# Design review: a helical minibinder against NT5C

A tryptophan on a β-strand sits at the heart of this site, with a leucine and phenylalanines nearby and aspartates along one edge. It belongs to cytosolic 5' nucleotidase, deoxy (pyrimidine), type C (NT5C) from Planctomycetota, and the binder is a 63-residue helical miniprotein. Nothing here is measured in the lab: every structure and every outcome is a computer prediction.

Target sequence: MNPLAPLDAESQRFGLLVDMDGVLVDFVTAALRLHDRMDVGENWPAGTWDFPTVLGISDREFWHPIHEAGAEFWASLTSYPWCDELLSLIADSGDWSILTSPSHDPYCSAGKISWLQQRFGRGFRNFLVGPPKWLCARPDQLLIDDNDSNVRNFRARGGQAILFPQPWNENHALTIDRISYVREQLEQARAIG

Starting binder: RELTEDEKDFFDAKYSIMKGAYNSIKSSSSDSSDELRDKMRDKWYQYFGDDDSNFDEIYDAIR

At the start, the binder's I17, Y47 and F48 pack on that tryptophan, the target's W96, while binder K43, Q46 and Y47 make polar contacts with the target's D95. Each round modifies the reference, meaning the best design so far, and is compared with it.

## Round 1: S16P

S16P likely makes a tighter binder than the starting reference, according to the prediction. In helix 1, the serine packs on the target's D84 and hydrogen-bonds through its backbone to the target's S88. Proline does the same, so the contacts do not explain the gain. Proline usually strains a helix, but here its compact, rigid ring may suit the local fit. S16P is carried forward.

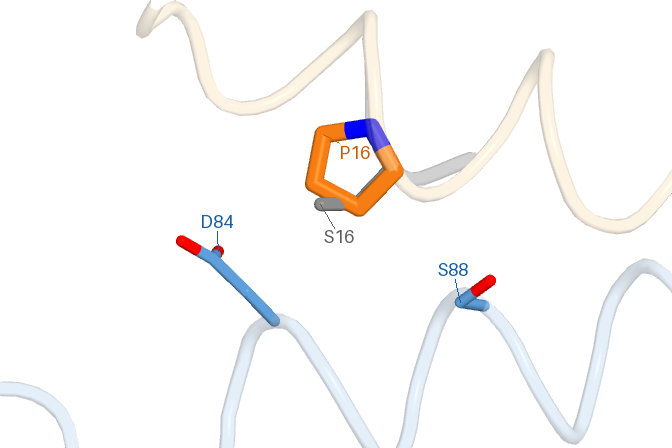
S16P beside target D84 and S88, with the old side chain in gray, the new one in orange and target residues in blue. Throughout, dashed lines are the polar contacts of just the one model drawn; the discussion ignores those that don't recur across predictions.

## Round 2: A13G/P16I/N54Q/A61K

With A13G/P16I/N54Q/A61K, predicted binding deteriorates sharply, and the model cannot place the binder reliably. In the reference, binder A13 packs on the target's R119 and F120, and P16 on its D84. Glycine removes a methyl group from one contact, while isoleucine adds branched bulk to the other. Binder positions 54 and 61, in helix 3, have no steady hold on the target. The helix 1 changes are the likelier culprits, though this round cannot separate them. The reference stands.

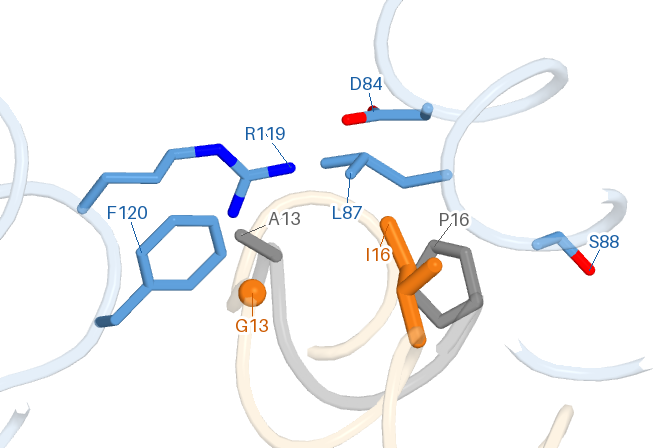
P16I and A13G, with target D84, L87, S88, R119 and F120.

## Round 3: P16D/G20R/Q46L/F48P

P16D/G20R/Q46L/F48P is flagged for a large predicted affinity loss, with no dependable binding mode. Aspartate at binder position 16 would put a negative charge beside the target's D84. Arginine could crowd position 20, where glycine just grazes target S88, A91 and D92. In helix 2, leucine cannot keep Q46's hydrogen bond to target D95, and proline removes the F48 ring from target W96, F120 and F124. Any of these could be responsible, and none is kept.

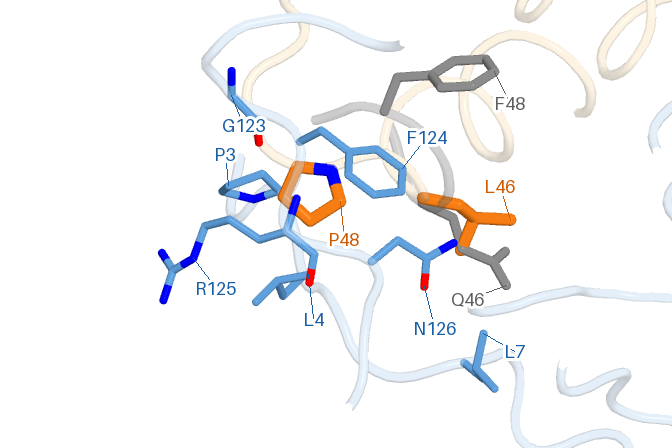
F48P and Q46L laid onto the earlier design's pose, with target residues including P3, L4, F124 and N126.

## Round 4: I17V/K19Q/K43V/Q46V

I17V/K19Q/K43V/Q46V is expected to give a much looser binder, and its placement becomes uncertain. Valine shortens binder I17, which packs on target L87, W96 and F120. The valines in helix 2 can supply neither K43's salt bridge nor Q46's hydrogen bond to target D95. Binder K19 only brushes target S88. Nonpolar and polar contacts are disturbed together, so the cost cannot be assigned to either. The set is dropped.

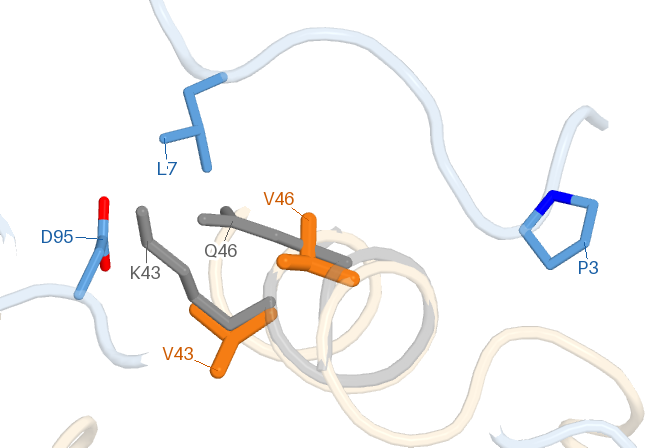
Q46V and K43V laid onto the earlier design's pose, with target P3, L7 and D95.

## Round 5: P16G/A21G/F48P

Under P16G/A21G/F48P, modelled binding falls far below the reference, and no trustworthy complex emerges. The glycines may loosen helix 1 where binder P16 meets target D84 and A21 lightly touches target A91 and D92. F48P again takes the aromatic ring away from target W96, F120 and F124. Its presence in both this round and round 3 makes it a suspect, but position 16 also changes both times. The reference is unchanged.

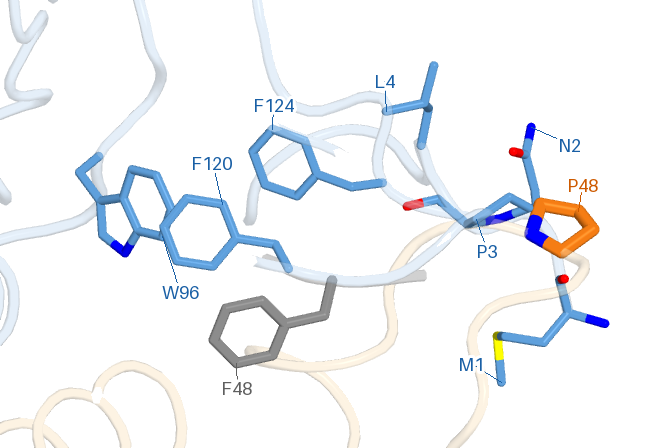
F48P laid onto the earlier design's pose, with target residues including W96, F120 and F124.

## Round 6: S28A

S28A draws a flag for a predicted drop in affinity. Neither serine nor alanine at this helix 1 position makes a steady target contact, yet binder F48 loses its packing on target W96. The effect appears indirect, perhaps through the way the binder's helices sit together, and local contacts do not account for it. Serine stays.

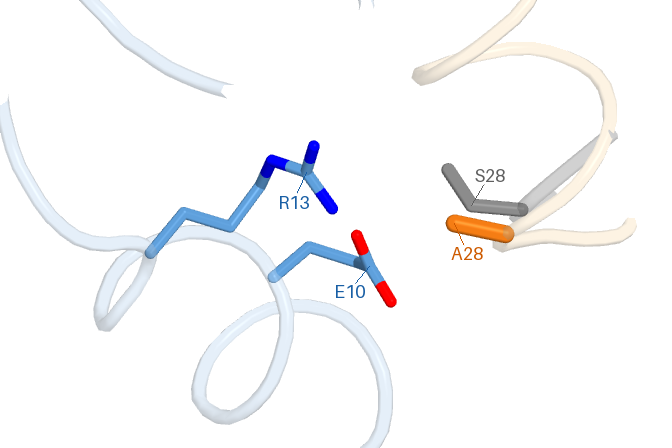
S28A, with target E10 and R13.

## Round 7: A21S/S28R/D50Y

A21S/S28R/D50Y probably loosens the binder greatly in the model, leaving its position unresolved. Binder A21 has only glancing contact with target A91 and D92, while S28 and the loop residue D50 have no steady contact. No major interaction is directly removed, so the contacts leave the loss unexplained. The larger arginine and tyrosine might disturb the binder's own shape. None of the substitutions is retained.

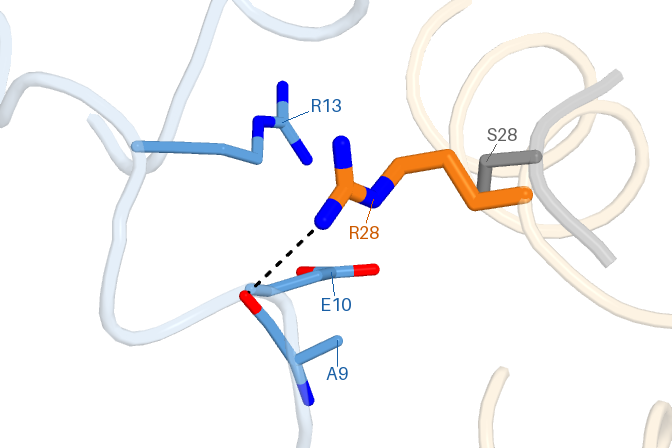
S28R, with target A9, E10 and R13.

## Round 8: I17L

With I17L alone, computed binding deteriorates severely, and the binder no longer docks convincingly. The isoleucine reaches from helix 1 to target L87, W96 and F120. Leucine is the same size and similarly hydrophobic, but branches one carbon farther from the backbone. This suggests that the patch demands a particular shape, which would also fit the shorter valine's part in round 4. I17 stays.

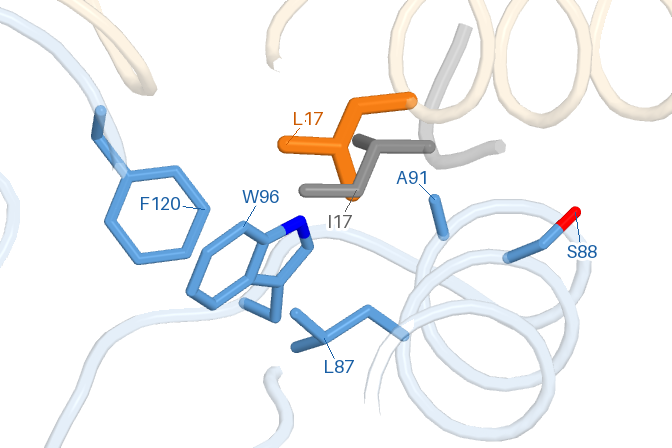
I17L, with target L87, S88, A91, W96 and F120.

## Round 9: Y45F/F48Y/D50Y

The flag on Y45F/F48Y/D50Y is a predicted affinity loss, and the binder shifts on the target. Binder Y48 hydrogen-bonds to the backbone of target F120 and packs on F124, but lacks the phenylalanine's packing on W96 and F120. Binder position 45, previously free, gains a backbone hydrogen bond to target R125, while position 50 remains unengaged.

In helix 1, D6 and D9 pick up the target's R122, but A13 loses its packing on R119 and K14 lets go of F120. The new polar contacts seem a poor trade for the lost packing. The added hydroxyl at position 48 is a plausible trigger, though it is not tested alone. The reference holds.

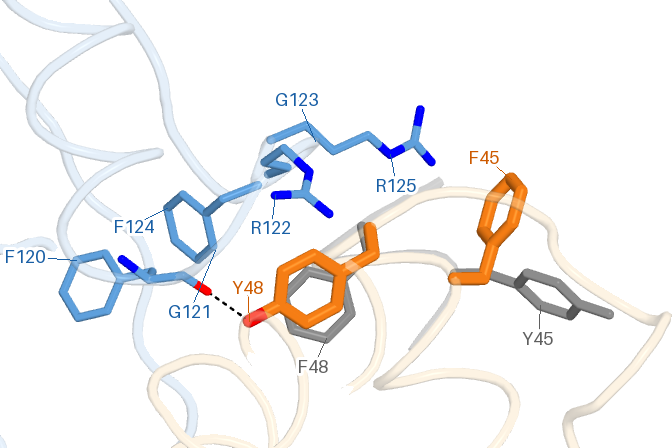
F48Y and Y45F, with the old binder laid onto the new pose and target F120 through R125.

## Round 10: Q46Y

Q46Y is predicted to make a far looser binder, with no reliable placement. The glutamine in helix 2 hydrogen-bonds to target D95. Tyrosine can also donate a hydrogen bond, but its rigid ring probably cannot deliver it to the same spot. The leucine and valine tried earlier could not donate one at all, so all these variants are consistent with a need for a flexible polar side chain. Q46 is retained.

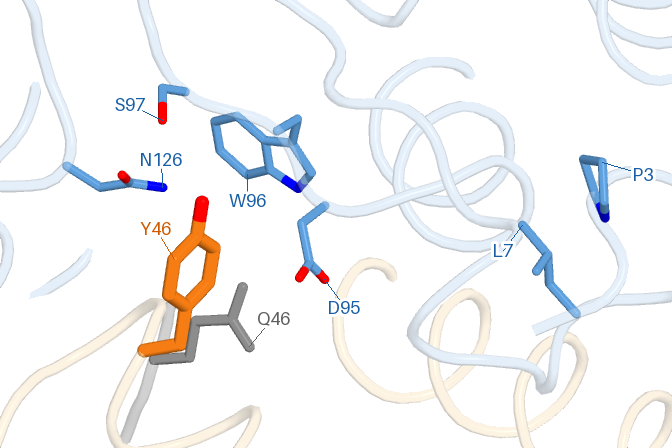
Q46Y, with target residues including D95, W96, S97 and N126.

## Round 11: S24R

With S24R, predicted binding improves over the reference. The serine in helix 1 packs on and hydrogen-bonds with target D92. Arginine keeps that packing and the bond from its own backbone, and trades the bond to D92's backbone for one to A91's. It also lies along target S93 and G94 and forms a salt bridge with D95. A long, positive side chain appears well matched to this acidic edge. S24R joins S16P in the reference.

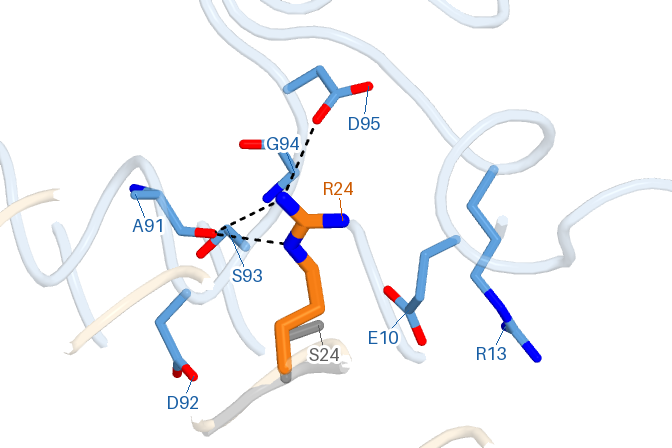
S24R, with target E10, R13 and A91 through D95.

## Round 12: K14F

K14F raises a flag for a steep fall in predicted affinity, and the modelled complex becomes unreliable. The lysine in helix 1 packs on target F120 and hydrogen-bonds to its backbone. Phenylalanine might seem a natural partner for an aromatic patch, but its broad ring may not fit where a slender chain does, and it offers no side-chain hydrogen bond. K14 stays.

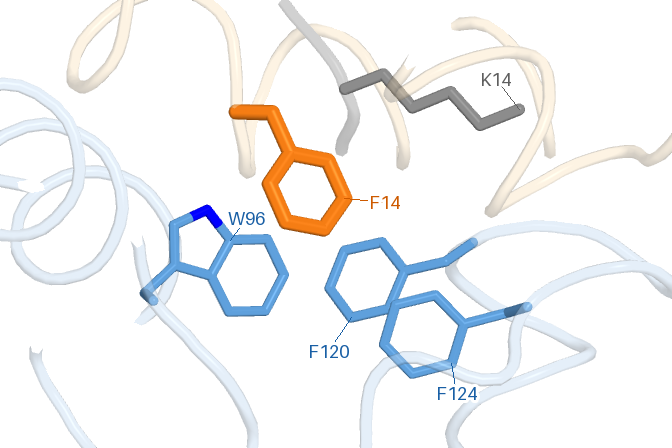
K14F laid onto the earlier design's pose, with target W96, F120 and F124.

## Round 13: R24Q

R24Q likely leaves a much looser binder in the prediction. Glutamine keeps the hydrogen bond to target A91's backbone and the packing on D92. It loses the D95 salt bridge, the backbone bond to D92 and the packing on S93 and G94, and binder F48 slips off target W96. Together with the serine result, this suggests that polarity alone is insufficient and that arginine's reach and charge matter. R24 remains.

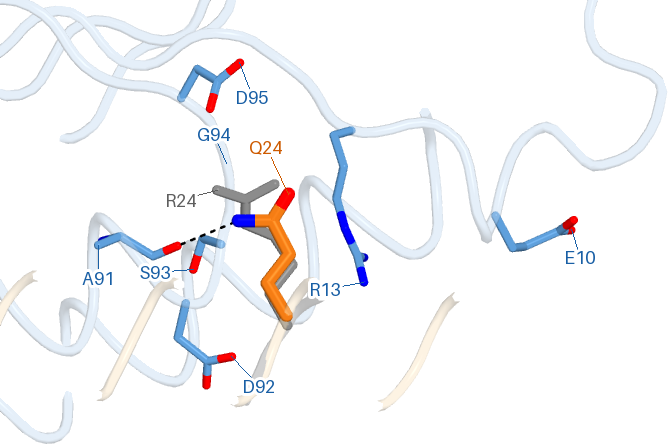
R24Q, with target E10, R13 and A91 through D95.

## Round 14: D6E/F10N/A13G/A21T

With D6E/F10N/A13G/A21T, all in helix 1, modelled binding improves. Binder positions 6 and 10 previously have no steady contact. Now the longer E6 forms a salt bridge with target R122, and N10 hydrogen-bonds to the backbone of target Q118. G13 only skims target R119 and F120, where alanine packs, and T21 touches target A91 and D92 as lightly as its predecessor.

Binder K14 loses its hydrogen bond to F120's backbone, so that bond appears dispensable, pointing to shape as the problem in round 12. The new polar contacts plausibly drive the gain, but no substitution is isolated. The whole set is carried forward.

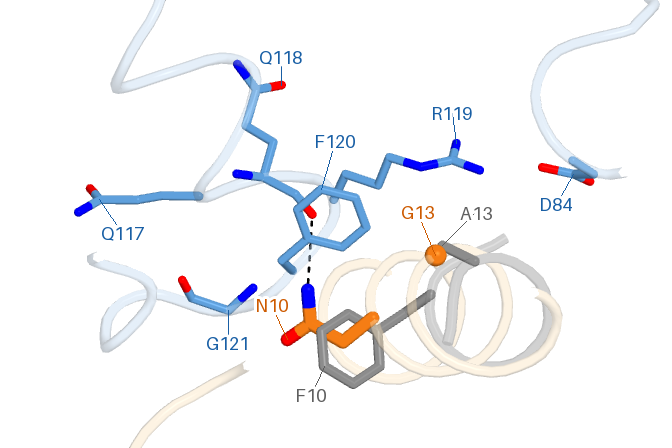
F10N and A13G, with target D84 and Q117 through G121.

## Round 15: D9N/E57D/A61K

D9N/E57D/A61K is flagged for a predicted affinity gain. Binder position 9 just brushes target Q118 and R119 before and after, and positions 57 and 61 in helix 3 remain without steady contacts. Neighboring binder N10, however, gains a hydrogen bond to the backbone of target R119. The substitutions may subtly reseat helix 1, though which one matters is unclear. All enter the reference.

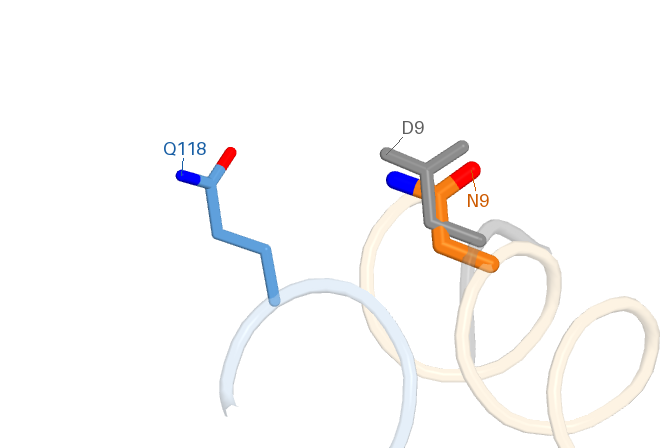
D9N, with target Q118.

## Round 16: N54Q

N54Q is expected to leave the binder neither tighter nor looser. Neither amide at this helix 3 position makes a steady target contact, and the reference keeps N54. With A13G, A61K and N54Q all tolerated in later backgrounds, P16I becomes the leading suspect for round 2.

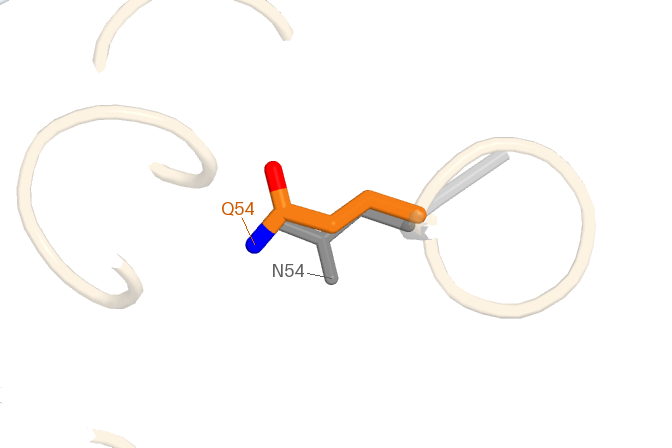
N54Q, with no target residue close enough to be drawn.

## The resulting design

The best design is the one from round 15, carrying D6E/D9N/F10N/A13G/S16P/A21T/S24R/E57D/A61K. It is predicted to bind far better than the start, and its interface is modelled with confidence.

Final binder: RELTEEEKNNFDGKYPIMKGTYNRIKSSSSDSSDELRDKMRDKWYQYFGDDDSNFDDIYDKIR

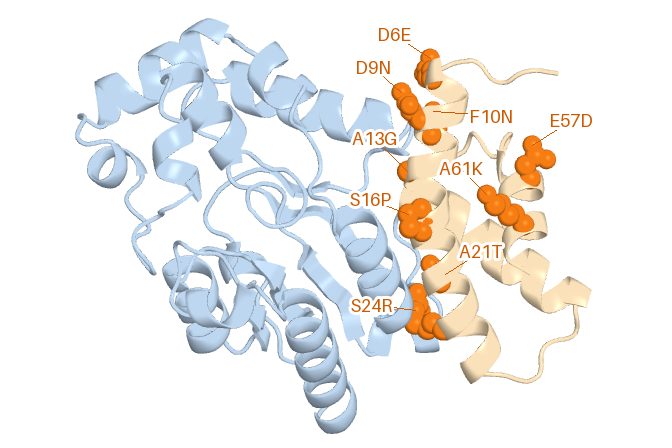
The whole final complex, with the target in pale blue, the binder in pale orange and side chains that differ from the start as orange spheres.

## What this target wants

The predictions favor closely fitted nonpolar packing on target L87, W96, F120 and F124. On the binder, that means isoleucine at 17, phenylalanine at 48, tyrosine at 47 and a slender lysine at 14. Proline is favored at 16, against target D84, and glycine at 20 lets the backbone hydrogen-bond to target S88.

At the acidic edge, the models favor positive charges and hydrogen-bond donors. Binder R24, K43, Q46 and Y47 converge on target D95, and in the final complex R24 also pairs with target E10. On the other side, binder E6 meets target R122 and N10 binds the backbone of target Q118 and R119, although these two are only tested within a group.

The predictions argue against leucine at binder position 17, aromatic rings at 14 or 46, and shorter, neutral residues at 24. Replacing F48 also looks risky, though it is never changed alone. Positions without target contacts still deserve care, since even S28A is predicted to weaken binding.